The binder, a nanobody, covers a surface of the Rae1 protein homolog where strands and their adjoining loops present hydrophobic side chains alongside a few acidic ones.

Target sequence: MHTGPVLDVCWSDDGSKVFTASCDKTTKMWDLNSNQTIQIAQHEDPIRTIHWIKAPNYSCVMTDSLDKTLKFWDTSSPNPMMTSRVNLL

Starting nanobody: DVQLQESGGGLVQAGGSLRLSCAASGSITSDMIMGWWRQAPGKEREFVARIKVDGDTRLADSVKGRFTISIDSAENTLALQMNRLKPEDTAVYYCFAQEDGLYWGQGTQVTVSS

Predicted complex (target, then binder):
């Protein structure tokens, strides 16, 4: 569970996972088939929006935070990892 | 901790419309994100739409332009207006609420005949 309000949610394209972005500065991955939850993202400030991004051999979640960064988290493995960061403004 | 009950499903001809409703226990608050997902026999779960209390919405590409999601704060309900229904929209529709956890109801069957 998050320790702050959830600000956005997105689903993987196969419906097996739900991702939540929170005021607690984290994203959690909710695996609906196993009922497991893991934290996959961390920002310096609340995460405002979250998007599932699908490509043929790659999937990621993009987190948009009040810390003025976008972060991309590779979800192709059991423990998603940040693959890139974009500084805004 | 949030209890949800869907209603409004049924049988409809292709091209027709249905309006689904979801009643929530307790007040719908700004701490909630509500939405709908669906599952057809032999298929995986499919996200349909979500809405924030401030009115921000997101719909799946497969339903954009045909479905509208809304919250009625006075009646404490979530709704899904489904227009121009197609046979591939046939599924059990579940409303969900994300608050301190992720919750969904028992679902309501929508069947679209060709």

Every structure and outcome here is computed, and no affinity has been measured. Numbering is sequential along each chain and follows no antibody scheme. All substitutions are in the binder, and each trial builds on the running best and is compared with it.

## Trial 1: position 96

What comes of changing phenylalanine 96 to histidine in CDR3, where the phenyl ring rests against target Trp11?

The variant is a far poorer predicted binder and is dropped. It cannot be placed reliably on the target, perhaps because a smaller, polar ring suits this hydrophobic spot badly.

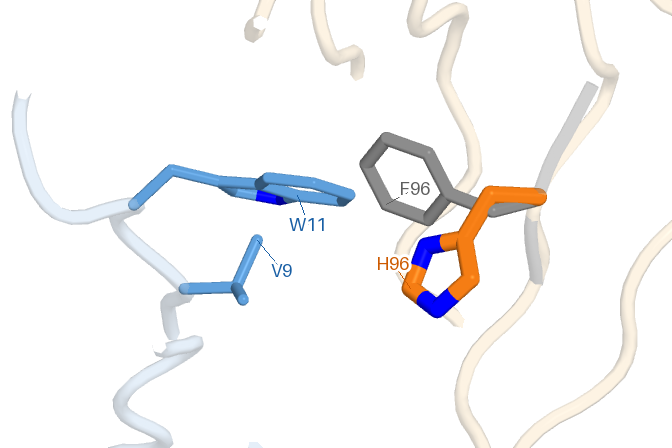
Phenylalanine 96 (gray) to histidine (orange), laid onto the earlier design's pose, with target Val9 and Trp11 (blue). In every panel, a dashed line is a polar contact in that particular model; the text counts only contacts that most of the models share.

## Trial 2: position 98

In CDR3, Gln98 lies against target Val6 and Thr20. How does glutamine 98 to isoleucine fare?

The substitution is expected to help and enters the running best. Ile98 keeps both contacts and reaches target Val9, which binder Ile33 gives up. Binder Asp100 gains a backbone hydrogen bond with target His2, and binder Leu102 meets target Trp30. A branched hydrocarbon probably matches the valines better than an amide does.

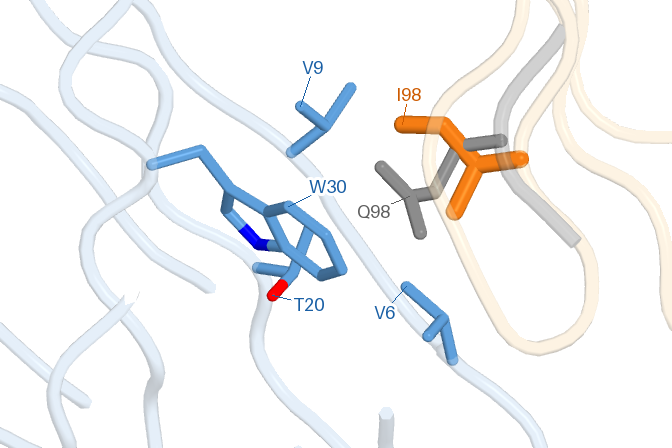
Glutamine 98 to isoleucine, with target Val6, Val9, Thr20 and Trp30.

## Trial 3: position 33

Does isoleucine 33 to leucine matter in CDR1, where the isoleucine touches target Val6, Leu7 and Asp8?

Predicted binding is about the same, so Ile33 stays. Leucine touches target Asp8 and Val9, and binder Phe96 also reaches that valine, but the backbone bond to target His2 goes. The gains and losses may cancel.

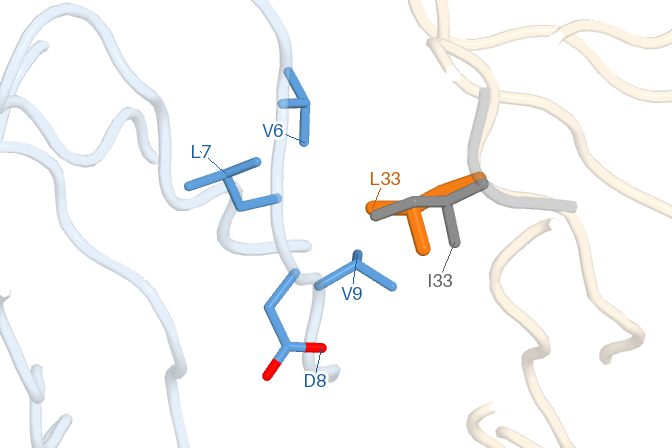
Isoleucine 33 to leucine, with target Val6, Leu7, Asp8 and Val9.

## Trial 4: positions 52, 58 and 99

What follows from combining lysine 52 to valine, arginine 58 to isoleucine and glutamate 99 to methionine? In CDR2, Lys52 hydrogen-bonds to the backbone of target Leu7 and touches target Asp8. Binder Arg58 forms a salt bridge with that aspartate and bonds to the target backbone at Val9 and Ile50. In CDR3, Glu99 grazes target Val6.

Together they are expected to hurt, and none is kept. Neither new CDR2 residue holds a steady contact, Met99 only brushes target Gly4, Pro5 and Val6, and binder Arg45 leaves target Trp11. The lost polar bonds are a likely cause, though no substitution is isolated.

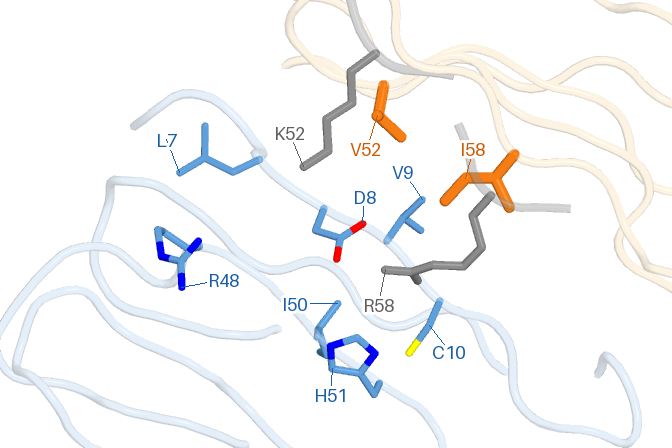
Arginine 58 to isoleucine and lysine 52 to valine, with target Leu7, Asp8, Val9 and Ile50.

## Trial 5: positions 96, 100 and 102

How does CDR3 take phenylalanine 96 to tyrosine, aspartate 100 to asparagine and leucine 102 to tryptophan? The first residue contacts target Trp11, the second target Met1 and His2, and the third target Val18 and Trp30.

The result is a poorer predicted binder and is set aside. Asn100 preserves its contacts, Trp102 adds target Val9 and Thr20, and binder Glu99 gains a backbone bond with target Val6, but Tyr96 only skims target Val9 and Trp11. The larger rings may fit less well despite the added contacts.

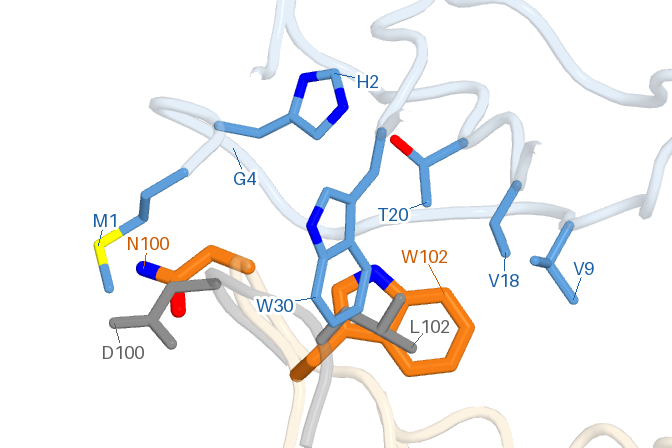
Leucine 102 to tryptophan and aspartate 100 to asparagine, with target Met1, His2, Val18 and Trp30.

## Trial 6: positions 53, 58 and 98

What about valine 53 to alanine, arginine 58 to tyrosine and isoleucine 98 to histidine? Val53 in CDR2 has no lasting contact, Arg58 holds target Asp8 and nearby backbone, and Ile98 sits on target Val6, Val9 and Thr20.

This set is expected to hurt greatly and is discarded. No dependable model of the complex emerges. Removing a salt bridge or putting a polar ring among valines could each contribute.

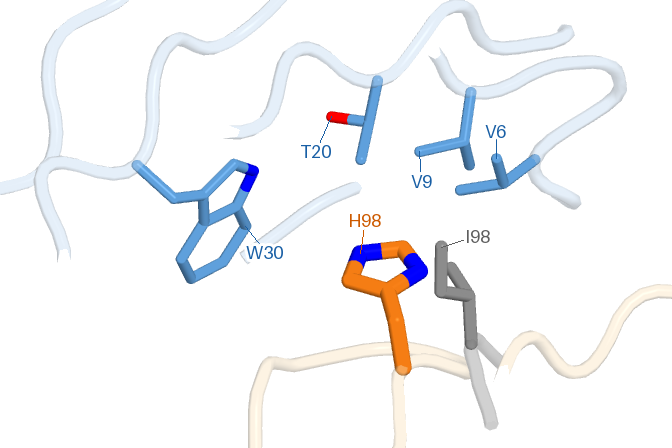
Isoleucine 98 to histidine, with target Val6, Val9, Thr20 and Trp30.

## Trial 7: position 58

What does arginine 58 to tyrosine do alone, given the arginine's bonds to target Asp8, Val9 and Ile50?

It makes a far poorer predicted binder, and Arg58 remains. The variant has no reliable docked position. Neutral tyrosine cannot form the salt bridge and probably cannot reproduce the backbone bonds, which could be enough to explain the previous trial too.

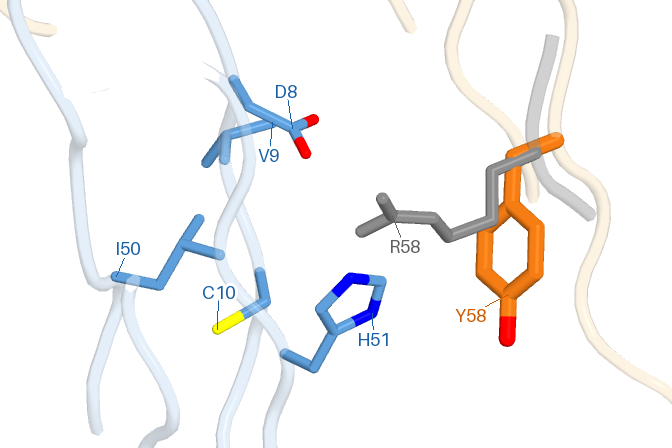
Arginine 58 to tyrosine, with target Asp8, Val9, Ile50 and His51.

## Trial 8: positions 33, 96 and 99

Where do isoleucine 33 to phenylalanine, phenylalanine 96 to isoleucine and glutamate 99 to aspartate lead? Beforehand, Ile33 covers target Val6 through Asp8, Phe96 meets target Trp11, and Glu99 grazes target Val6.

They yield a poorer predicted binder, leaving the running best unchanged. Phe33 covers target Leu7 through Val9, and Asp99 makes a backbone bond with target Val6, but Ile96 finds no steady partner. The framework contacts also shift: binder Trp37 and Glu44 gain hydrogen bonds, while binder Arg45 leaves target Trp11 and Gly15. Lost packing around that target tryptophan may outweigh the gains.

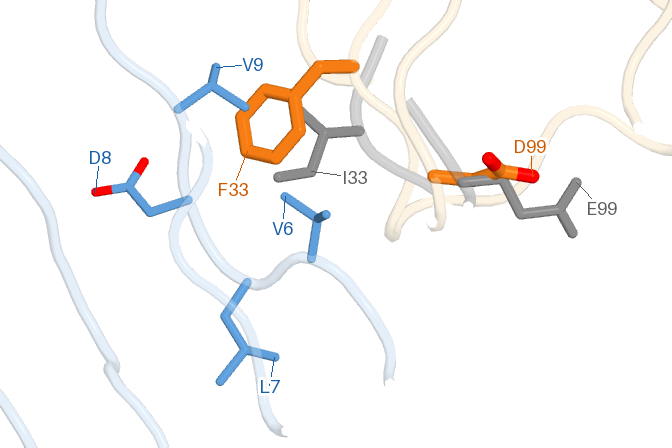
Isoleucine 33 to phenylalanine and glutamate 99 to aspartate, with target Val6 through Val9.

## Trial 9: position 58

How does arginine 58 to lysine turn out, where the arginine pairs with target Asp8 and bonds to the target backbone?

It is expected to hurt and is not adopted. Lysine makes only glancing contact with target Ile50 and His51. Positive charge alone seems insufficient, probably because arginine's broad guanidinium group can bond to several partners at once.

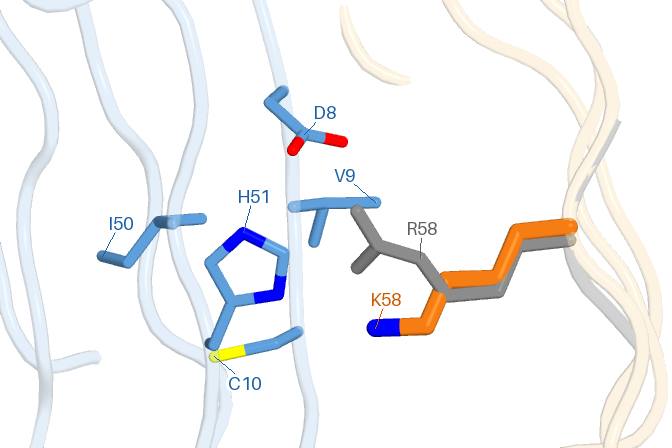
Arginine 58 to lysine, with target Asp8, Val9, Ile50 and His51.

## Trial 10: position 52

Binder Lys52 bonds to the backbone of target Leu7 and leans on target Asp8. What does lysine 52 to arginine bring?

Predicted binding is essentially unchanged, and the running best keeps lysine. Arginine makes the same hydrogen bond and leans on target Leu7 instead, while the backbone bond to target His2 is lost. The larger group apparently adds little.

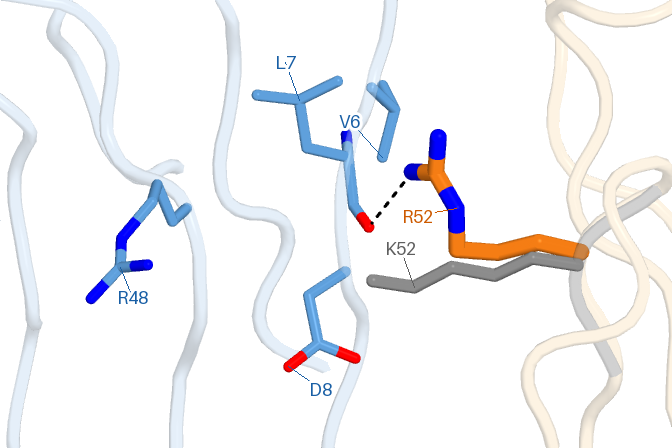
Lysine 52 to arginine, with target Val6, Leu7, Asp8 and Arg48.

## Trial 11: position 101

What is the effect of glycine 101 to leucine, at a CDR3 position just within reach of target Met1 and Trp30?

A far poorer predicted binder results, so glycine stays. Leucine settles against both target residues, while binder Asp100 loses target Met1. These contacts do not explain so large a drop, and the loop may need glycine's backbone freedom.

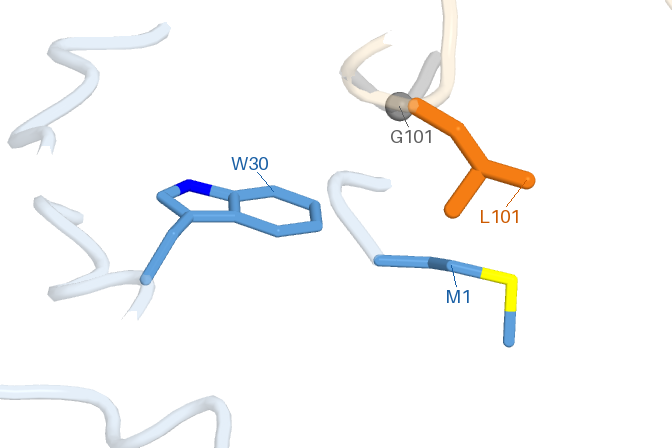
Glycine 101 to leucine, with target Met1 and Trp30.

## Trial 12: position 50

In CDR2, Arg50 forms a salt bridge with target Asp8 and touches target Val9. What happens with arginine 50 to leucine?

The substitution is expected to hurt and is left behind. Leucine scarcely reaches the valine, and binder Trp37 and Arg45 lose target Trp11. Binder Lys52 picks up a salt bridge with target Asp8, which apparently does not compensate.

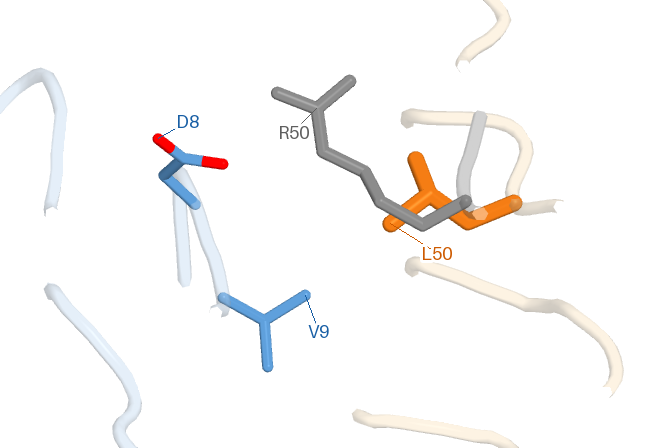
Arginine 50 to leucine, with target Asp8 and Val9.

## Trial 13: position 102

How does the design respond to leucine 102 to asparagine, where the leucine nestles against target Val18 and Trp30?

It becomes a far poorer predicted binder, with no trustworthy placement, and Leu102 is retained. Asparagine is close to leucine in size, so its polarity is the likely problem on this hydrophobic patch.

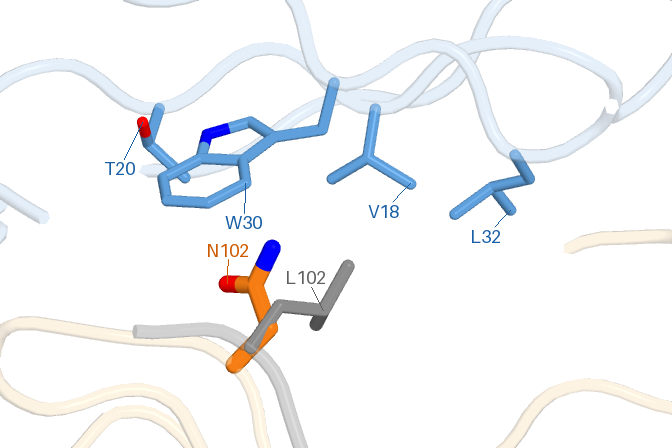
Leucine 102 to asparagine, with target Val18, Thr20, Trp30 and Leu32.

## Trial 14: position 102

And leucine 102 to threonine, at the same contact with target Val18 and Trp30?

This is also expected to hurt severely and is dropped. The complex cannot be modelled with confidence. Threonine has a methyl group, but is probably too short and polar to replace leucine.

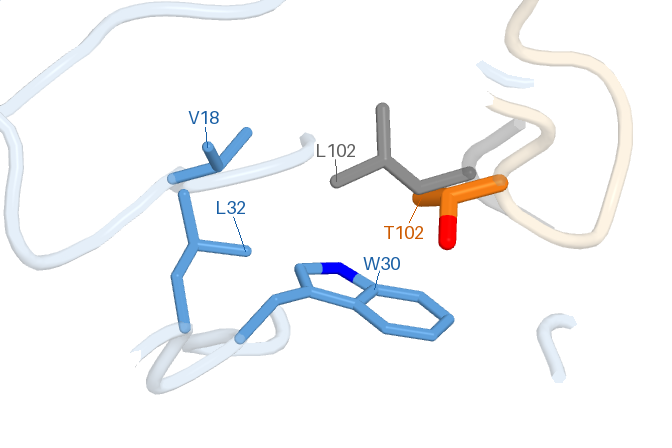
Leucine 102 to threonine, with target Val18, Trp30 and Leu32.

## Trial 15: position 50

What does arginine 50 to asparagine do, where the arginine engages target Asp8 and Val9?

The variant is a poorer predicted binder, so Arg50 stays. Asparagine only brushes the valine, and binder Arg58 loses its backbone bond to target Ile50, among other shifts. Both a polar and a hydrophobic replacement fall short, suggesting that charge and reach matter here.

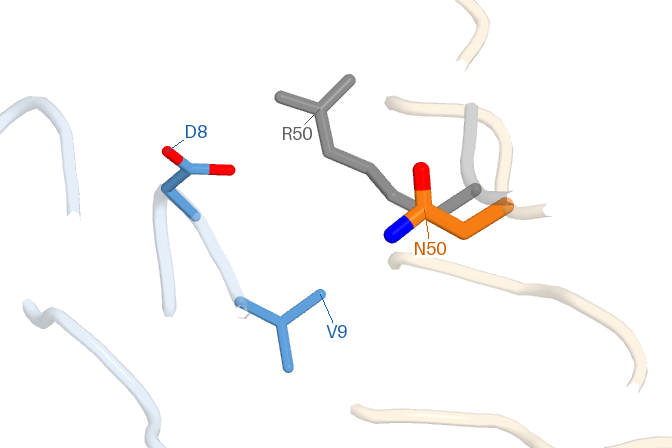
Arginine 50 to asparagine, with target Asp8 and Val9.

## Trial 16: position 99

Binder Glu99 makes only faint contact with target Val6. How does glutamate 99 to proline fare?

It gives a better predicted binder, which becomes the running best. Proline touches the valine just as lightly, while binder Arg45 trades its contact with target Trp11 for a hydrogen bond to the backbone of target Leu32. The contacts offer no clear explanation, though proline may steady CDR3 in a suitable shape.

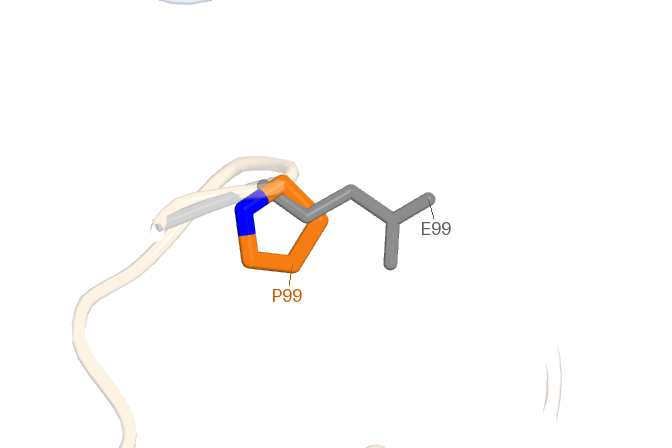
Glutamate 99 to proline, with no target residue close enough to be drawn.

## Trial 17: positions 33, 96 and 102

What comes of isoleucine 33 to leucine, phenylalanine 96 to methionine and leucine 102 to tyrosine? The first residue rests on target Val6 through Asp8, the second on target Trp11, and the third on target Val18 and Trp30.

The combination is expected to hurt badly and is not kept. Its position on the target is uncertain. Since Leu33 alone is neutral in trial 3, suspicion falls on the CDR3 substitutions, whose effects cannot be separated.

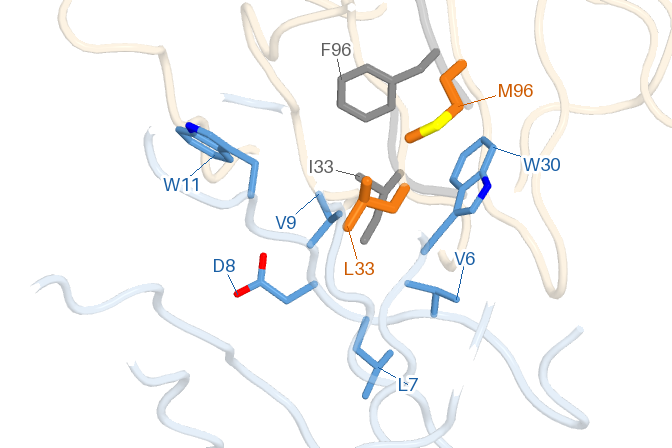
Isoleucine 33 to leucine and phenylalanine 96 to methionine, with target Val6 through Val9, Trp11 and Trp30.

## Trial 18: positions 33, 52 and 100

What comes of isoleucine 33 to leucine, lysine 52 to threonine and aspartate 100 to asparagine? The first residue covers target Val6 through Asp8, the second engages target Leu7 and Asp8, and the third meets target Met1 and His2.

Together they are expected to help, and all enter the running best. Leu33 touches target Asp8 and Val9, Thr52 grazes target Leu7, and Asn100 keeps only the backbone bond with target His2. Binder Arg45 regains target Trp11, and binder Phe96 adds target Val9. The hydrophobic face may sit better, but no single substitution can take the credit.

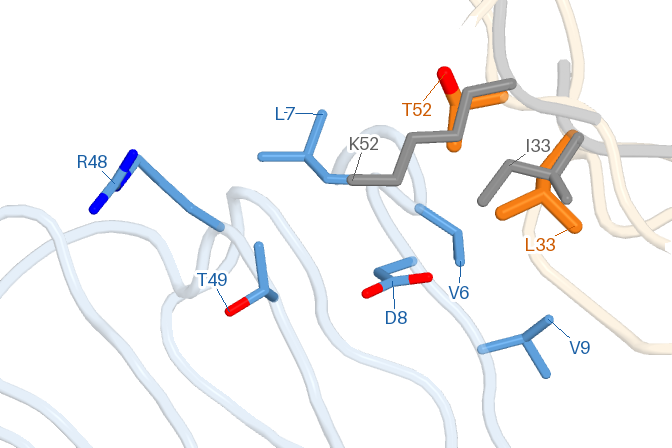
Isoleucine 33 to leucine and lysine 52 to threonine, with target Val6 through Val9 and Arg48.

## Which design comes out best?

The design from trial 18 is the best overall, and a far better predicted binder than the start. It carries the new residues Leu33, Thr52, Ile98, Pro99 and Asn100.

Final nanobody: DVQLQESGGGLVQAGGSLRLSCAASGSITSDMLMGWWRQAPGKEREFVARITVDGDTRLADSVKGRFTISIDSAENTLALQMNRLKPEDTAVYYCFAIPNGLYWGQGTQVTVSS

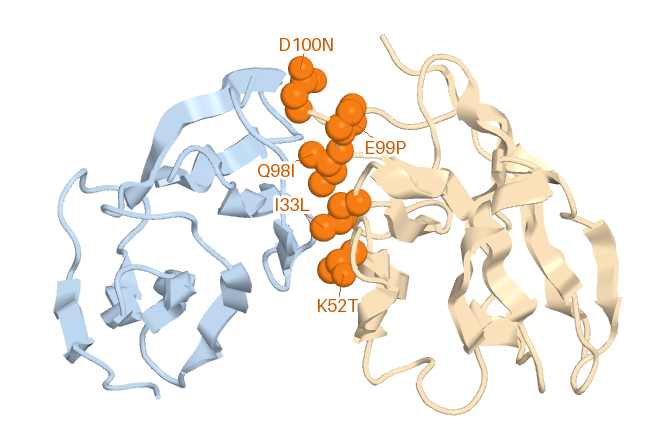
The final complex, with the target pale blue, the binder pale orange and the side chains that differ from the start as orange spheres.

## What does this target want from a binder?

The predictions favor arginines at binder positions 50 and 58, both paired with target Asp8, with the latter also bonding to the target backbone. Beside them they favor hydrophobic side chains in CDR3: Phe96 against target Val9 and Trp11, Ile98 against target Val6, Val9 and Thr20, and Leu102 against target Val18 and Trp30. Proline at 99 and glycine at 101 are preferred, possibly for the loop's shape.

Binder positions 33, 52 and 100 allow more latitude. Framework residues Trp37, Arg45, Phe47 and Trp104 cover the area around target Trp11 and Leu32, although no trial varies them.

The predictions argue against replacing either CDR2 arginine, even with lysine at 58, against polar side chains at binder positions 96 and 102, and against a bulky residue at 101, even when it adds contacts.